A tyrosine stood at the heart of the binding site on this target, a DUF7674 domain-containing protein from Pirellulaceae. Its ring offered a surface to nonpolar side chains and its hydroxyl a partner to polar ones. The binder was a helical miniprotein of 81 residues. All structures and outcomes were computed rather than measured, each effect resting on how a predicted interface was rated.

Target sequence: MIDRAEMMQAIVSSCPAFAADYDAFVAEWKDESEIPYYLALGGFAQYVISLLETADRLRLQAAFEMIERLHIEGDKYVREAATTGILESLQNTSLHSQTKPDQFLEFLRPVSLRYWRKLEEFWEKGTIITDD

Starting binder: MESAIKKIFKKPKVSADEVFYLLRQVAADYLVSGDRKEYLKNLKLIAKEVKKNKELKDYFKDVFKSGSAKRFEDFRKIFEE

This is the structural model for those sequences.
Amino acid sequence: MIDRAEMMQAIVSSCPAFAADYDAFVAEWKDESEIPYYLALGGFAQYVISLLETADRLRLQAAFEMIERLHIEGDKYVREAATTGILESLQNTSLHSQTKPDQFLEFLRPVSLRYWRKLEEFWEKGTIITDD
Amino acid sequence: MESAIKKIFKKPKVSADEVFYLLRQVAADYLVSGDRKEYLKNLKLIAKEVKKNKELKDYFKDVFKSGSAKRFEDFRKIFEE
């Protein structure tokens, strides 16, 4: 069971090219007793989008295998964070300049794909995106 | 979350994306803890900080006027108080 204390290290271990961005986040927040994990997850989502921009298919595969692992092996918090922290950010059209969220569909593993589709249904009625 | 929220809003520039990350964080914490008092306290703090920043205040006024961000209804009610 992956908990919130383990979540970010599990991500970095599977996606080592994200490590520098995560190290910068850790340096910023090292003196705080409360960690805003969703800011770090937003950073990971931007990293994943950058992989799409450069067509880095091997790293995209590794990223979505890790996201799938969070959905399968995560506790309640980590499963929610994988959905509303990572997948929701990947669907945010304002974070995409030359890419579209639908380009991730081929990389989504089965459990994460179910949550991706649930997010799409949920957002049809109340998206946060004002830049659409 | 109180200290994290305050630290983020001390930055010279706070993006709307950062505010949404905080709102999702607060919602996820509430989902797991069930602590509605802490949840509302954090939403009120975020709303207070957003109202101090004219660009964010105007942005969220437009977001809620358009009917966007329906999942943040509790925040909208607090923001519009």

That tyrosine, the target's Tyr38, faced the binder's second helix, where Tyr21, Arg24, Gln25 and Ala28 surrounded it. The binder's first helix lay along the target's Trp29 and a loop bearing Glu32 and Glu34, while its fifth helix reached the target's Glu88, Phe122 and Trp123. Every edit was made in the binder, on the running best, which at first was the starting design.

## Binder positions 4 and 68

For the variant with leucine in place of Ala4 and glutamine in place of Ser68, the predicted strength of binding stayed about the same. Leucine kept alanine's contacts with the target's Trp29 and Pro36 and also reached Glu32, but binder residues 1 to 3 lost their backbone hydrogen bonds to the target's Glu34. Gains and losses may have cancelled. Position 68 remained uninvolved, and neither edit was kept.

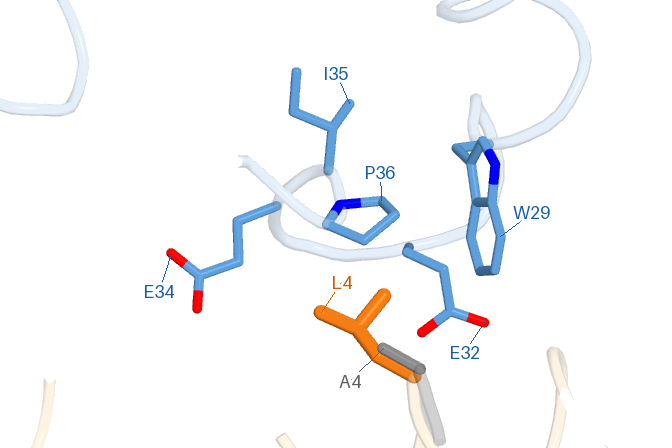
Leucine in place of Ala4 near the target's Trp29, Glu32 and Pro36, with the old side chain gray, the new one orange and target residues blue. Here and below, any dashes link polar atoms that lie close in one sampled model; the description keeps to bonds found in a majority of the models.

## Binder positions 7 and 8

Tyrosine in place of Lys7, with valine in place of Ile8, was a predicted regression from the running best. Lys7 had rested against the target's Trp29, formed a salt bridge with Glu32 and hydrogen-bonded to the backbone of Glu28. Ile8 had touched the target's Trp29 and Leu39. The binder adopted another pose, in which neither replacement held a lasting contact. Losing a positive charge beside acidic residues was one plausible cause.

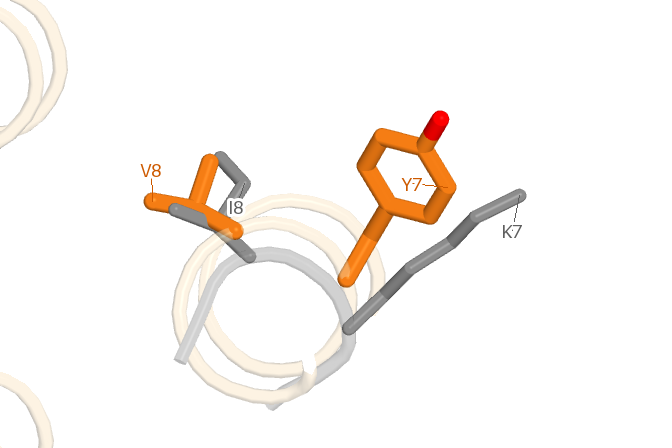
Tyrosine in place of Lys7 and valine in place of Ile8, with the old binder laid onto the new pose and no target residue near enough to draw.

## Binder positions 24 and 29

Once methionine stood in place of Arg24 and leucine in place of Asp29, predicted affinity was lower. Arg24 had lain against the target's Tyr38, paired with Glu88 and hydrogen-bonded to Ser89 and the Thr84 backbone. Methionine made only nonpolar contacts, with Tyr38 and Thr84. Leucine likewise traded a salt bridge with the target's Arg4 for contact with Tyr77. Greasy surface apparently did not repay the lost charge pairs.

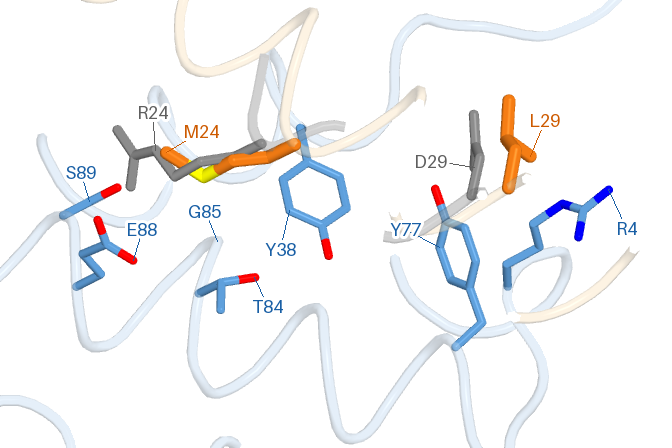
Methionine in place of Arg24 and leucine in place of Asp29, with the target's Arg4, Tyr38, Tyr77 and Glu88.

## Binder positions 20 and 24

On this prediction, tyrosine in place of Phe20 and glutamate in place of Arg24 made binding weaker. Position 20 had no persistent target contact in either form. Glutamate still touched the target's Tyr38, but it set a negative charge close to Glu88, probably turning an attraction into a repulsion.

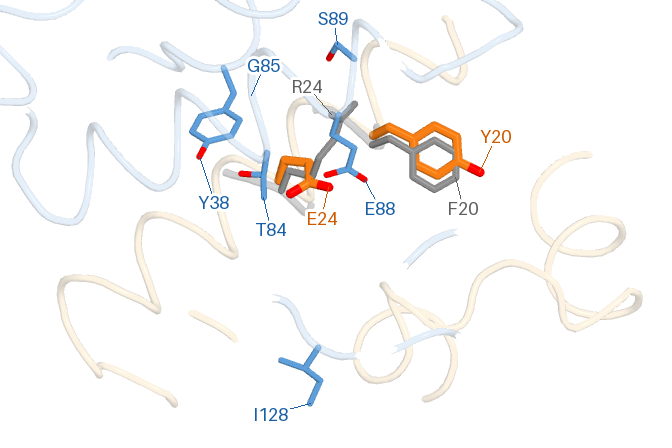
Glutamate in place of Arg24 and tyrosine in place of Phe20, with the target's Tyr38, Thr84 and Glu88.

## Binder positions 3 and 59

The variant with lysine in place of Ser3 and phenylalanine in place of Tyr59 was expected to bind less tightly than the running best. Serine had hydrogen-bonded to the target's Glu34 through both backbone and side chain. Here lysine merely grazed Glu32, and the binder's Glu2 also let go of Glu34. Position 59, in the fourth helix, made no regular contact, but its edit could not be cleared of blame.

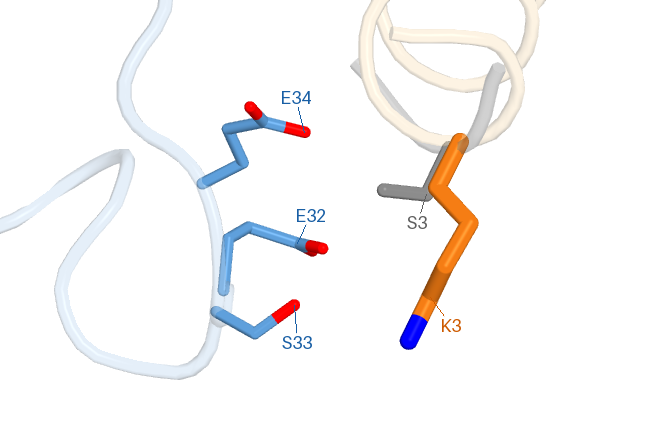
Lysine in place of Ser3 beside the target's Glu32, Ser33 and Glu34.

## Binder positions 20 and 59

For lysine in place of Phe20 and arginine in place of Tyr59, modelled binding was lower. Neither position engaged the target consistently, before or after, so direct contacts did not explain the result. The pose shifted and the binder's first three residues lost their backbone bonds to the target's Glu34, perhaps because the aromatic rings had supported the binder's own fold.

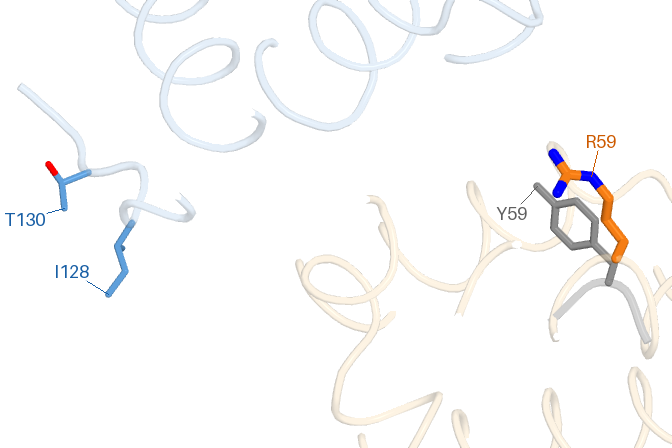
Arginine in place of Tyr59 near the target's Ile128 and Thr130.

## Binder positions 7 and 24

With leucine in place of Lys7 and glutamine in place of Arg24, the predicted strength of binding shrank. The binder settled differently, leaving leucine without a partner. Glutamine hydrogen-bonded to the target's Glu88, but being neutral, it could not reproduce the salt bridge. Both edits removed a positive charge that had faced a target glutamate, and either may have unsettled the pose.

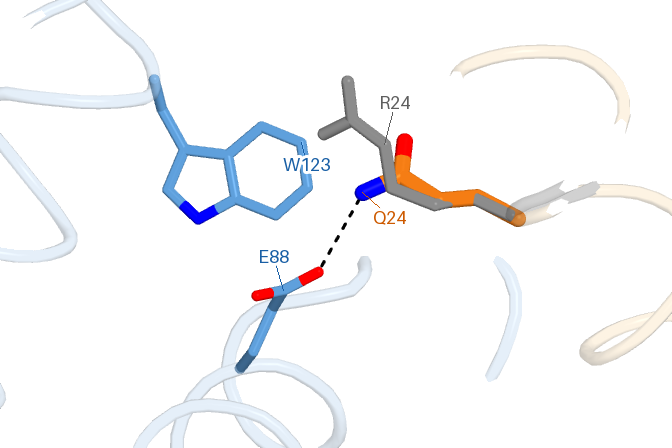
Glutamine in place of Arg24 with the target's Glu88 and Trp123, the old binder laid onto the new pose.

## Binder positions 2 and 24

Aspartate in place of Glu2, with isoleucine in place of Arg24, was computed to be a large regression. Like methionine, isoleucine touched the target's Tyr38 and Thr84 but offered nothing to Glu88. Aspartate lost the backbone bond to the target's Glu34, as did the binder's Ser3, and the binder's Asp29 parted from the target's Arg4. Polar losses spread across the interface could account for the size of the drop.

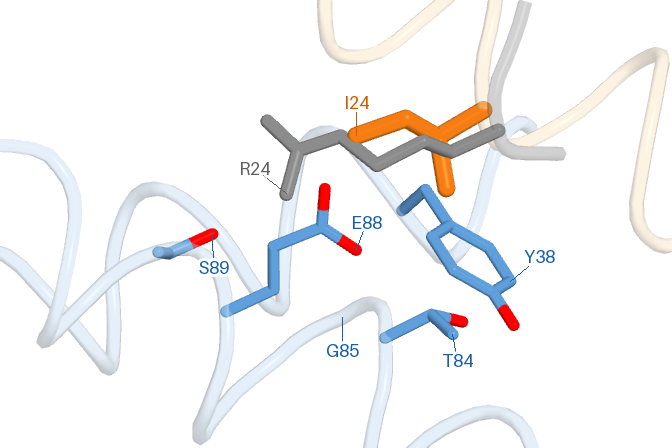
Isoleucine in place of Arg24 among the target's Tyr38, Thr84, Glu88 and Ser89.

## Binder positions 11 and 38

Once arginine stood in place of Lys11 and lysine in place of the binder's Glu38, predicted affinity was higher. Lys11, in the loop after the first helix, had only brushed the target's Glu28, whereas arginine formed a salt bridge with it. Its longer reach and broad charged tip may have helped. Position 38, in the third helix, stayed out of contact, though its charge reversal might have suited the acidic target. Both edits entered the running best.

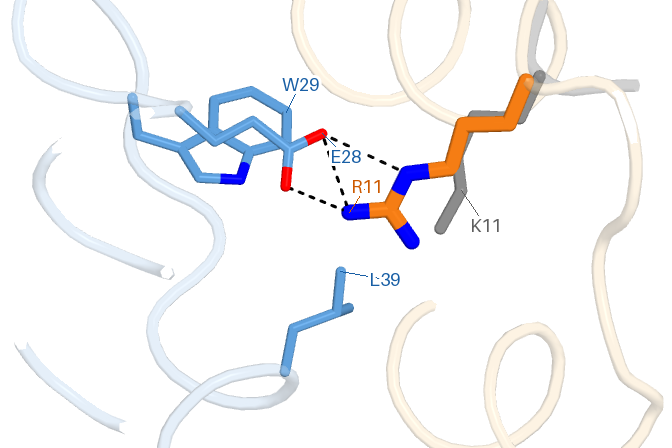
Arginine in place of Lys11 near the target's Glu28, Trp29 and Leu39.

## Binder positions 7, 11, 21 and 25

The next variant had tyrosine in place of Lys7, asparagine in place of Arg11, valine in place of Tyr21 and tyrosine in place of Gln25, and was predicted to bind more weakly. The pose changed, and all four positions lost their contacts. Besides the salt bridges at 7 and 11, these included Tyr21's fit against the target's Tyr38, Leu39 and Gly42, and Gln25's hydrogen bonds to the target backbone at Tyr37 and Tyr38. No single edit could be held responsible.

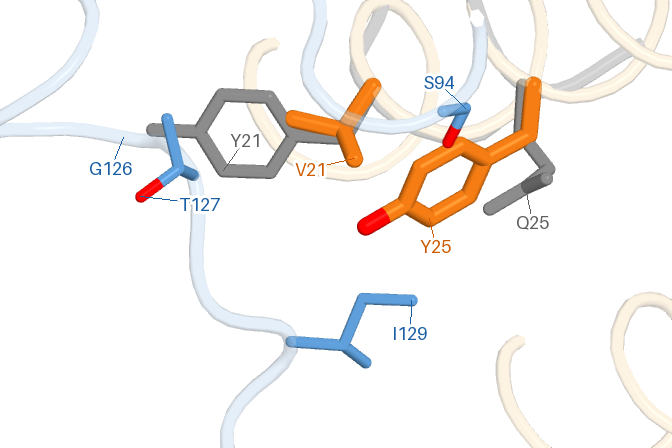
Tyrosine in place of Gln25 and valine in place of Tyr21, the old binder laid onto the new pose, with the target's Ser94, Gly126, Thr127 and Ile129.

## Binder positions 8 and 21

The variant with valine in place of Ile8 and lysine in place of Tyr21 was expected to hold the target less tightly than the running best. The shorter valine kept the target's Trp29 but lost Pro36 and Leu39. Lysine touched the same residues as tyrosine had, the target's Tyr38, Leu39 and Gly42, so the cost may have come from placing a charge on that largely nonpolar patch.

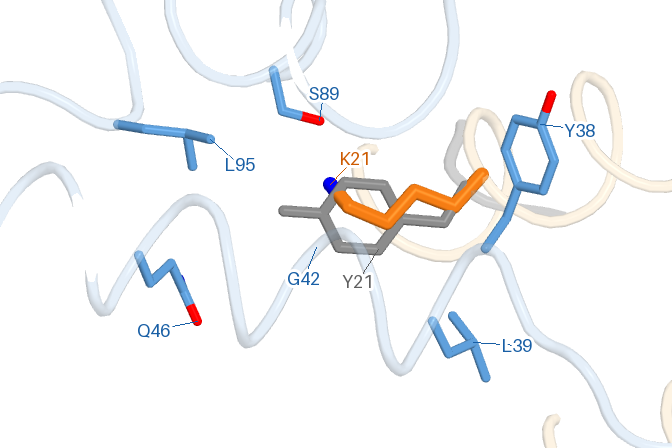
Lysine in place of Tyr21 against the target's Tyr38, Leu39 and Gly42.

## Binder positions 3 and 68

For lysine in place of Ser3 and leucine in place of Ser68, computed binding was higher. This time lysine kept the backbone bond to the target's Glu34 and lay along that residue, and the binder's Ala4 added its own backbone bond there. Leucine, in the fifth helix, lightly touched the target's Trp123, giving that ring a nonpolar neighbour. Lys3 had fared worse alongside Phe59, so its effect seemed to depend on context. Both edits were carried forward.

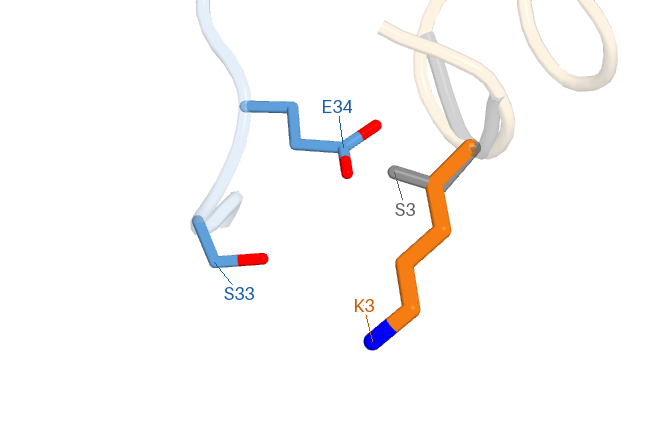
Lysine in place of Ser3 beside the target's Ser33 and Glu34.

## Binder positions 2 and 3

With asparagine in place of Glu2 and tyrosine in place of Lys3, the predicted strength of binding fell. Both positions retained their backbone bonds to the target's Glu34. The tyrosine side chain, however, turned to the target's Glu32, touching and hydrogen-bonding to it, while the binder's Lys7 lost its close packing there. The ring may have competed with Lys7 for that glutamate.

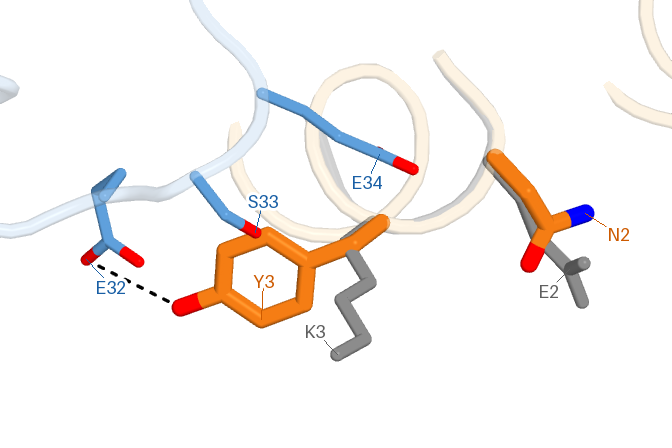
Tyrosine in place of Lys3 and asparagine in place of Glu2, along the target's Glu32, Ser33 and Glu34.

## Binder positions 22, 25, 28 and 71

Lysine in place of Leu22, valine in place of Gln25, asparagine in place of Ala28 and lysine in place of Arg71 together gave a large predicted regression. The binder docked differently. Position 22 left the target's Leu39, and valine, with no polar side chain, lost Gln25's bonds to the target backbone. Asn28 bonded to the target's Asn92 instead of meeting Tyr38 and Tyr77. Lys71 still paired with the target's Glu88 but abandoned Phe122 and Trp123 for Tyr38 and Thr84. The individual effects could not be separated.

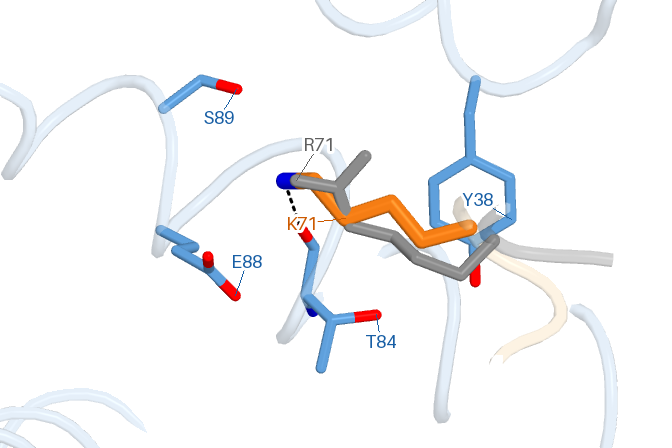
Lysine in place of Arg71 with the target's Tyr38, Thr84 and Glu88, the old binder laid onto the new pose.

## Binder positions 68 and 71

Once tyrosine stood in place of Leu68 and phenylalanine in place of Arg71, predicted affinity was much lower. Tyrosine made fuller contact with the target's Trp123, and phenylalanine preserved the contacts with Phe122 and Trp123. The salt bridge to the target's Glu88, however, was gone. Arginine can lie flat against rings while pairing with an acid, and this site appeared to need both abilities.

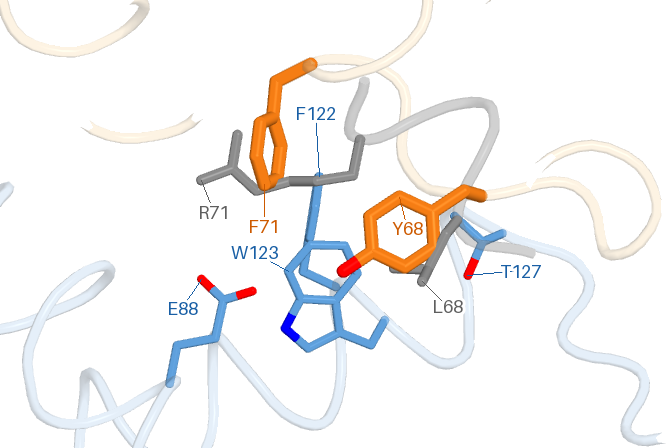
Phenylalanine in place of Arg71 and tyrosine in place of Leu68, the old binder laid onto the new pose, with the target's Glu88, Phe122 and Trp123.

## Binder positions 8, 17, 21 and 28

On this prediction, valine in place of Ile8 and asparagine in place of each of Asp17, Tyr21 and Ala28 made binding stronger. Alanine had simply rested against the target's Tyr38 and Tyr77. Asn28 kept those contacts, reached Glu80, and hydrogen-bonded to Tyr38 and the Tyr77 backbone. Asn17 settled against the target's Leu95, which aspartate had only skimmed. Val8 retained just the target's Trp29, and Asn21 just Tyr38. The new hydrogen bonds plausibly outweighed the lost packing, though no edit was isolated. All four were kept.

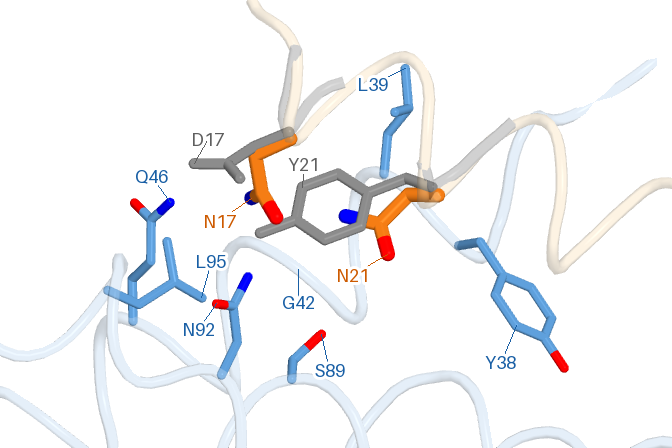
Asparagine in place of Tyr21 and of Asp17, near the target's Tyr38, Leu39 and Leu95.

## Binder positions 8 and 11

The variant with alanine in place of Val8 and phenylalanine in place of Arg11 was expected to bind less tightly than the running best. Both new side chains touched the target's Trp29, but the salt bridge to Glu28 disappeared, and binder residues 2 and 3 released the target's Glu34. Again, nonpolar contact seemed a poor exchange for a charge pair.

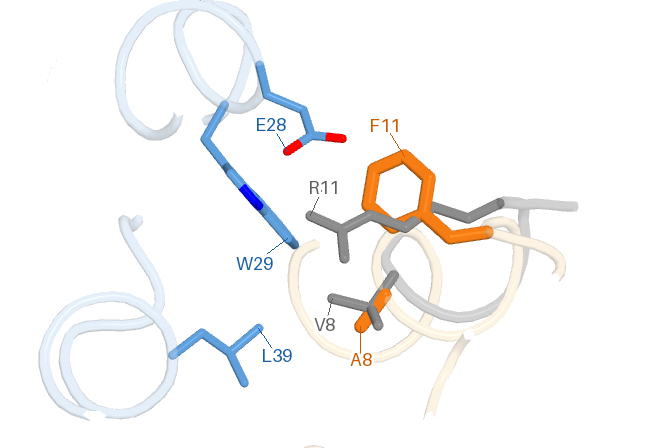
Phenylalanine in place of Arg11 and alanine in place of Val8, with the target's Glu28, Trp29 and Leu39.

## What the target asked of a binder

The overall best design differed from the start by Lys3, Val8, Arg11, Asn17, Asn21, Asn28, Lys38 and Leu68. It had a confidently modelled interface and was predicted to bind far better than the starting design.

Final binder: MEKAIKKVFKRPKVSANEVFNLLRQVANDYLVSGDRKKYLKNLKLIAKEVKKNKELKDYFKDVFKSGLAKRFEDFRKIFEE

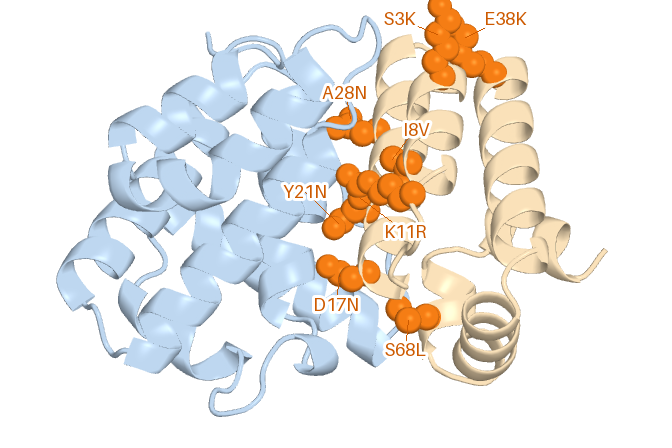
The final complex, with the target pale blue, the binder pale orange and the side chains that differ from the start as orange spheres.

The predictions favored positive side chains facing the target's glutamates: binder Lys7 at Glu32, Arg11 at Glu28, and Arg24 and Arg71 at Glu88, with Lys7, Arg24 and Arg71 also lying against aromatic rings. Around the target's Tyr38 they favored neutral amides, with binder Gln25 and Asn28 supplying hydrogen bonds and Asn21 sufficing where a ring had been. Binder residues 2 to 4 held the target's Glu34 through their backbone, and binder Asp29 paired with the target's Arg4. Modest nonpolar side chains completed the fit: binder Val8 at the target's Trp29, Leu22 at Leu39, Val32 at Tyr77 and Leu68 at Trp123.

The predictions disfavored trading salt bridges for nonpolar contact, placing an acid beside the target's Glu88, putting a charge at binder position 21, and replacing the binder's Gln25, Phe20 or Tyr59. Because edits always came in groups, these preferences remained inferences, best supported at Lys7 and Arg24, where several different replacements all accompanied weaker predicted binding.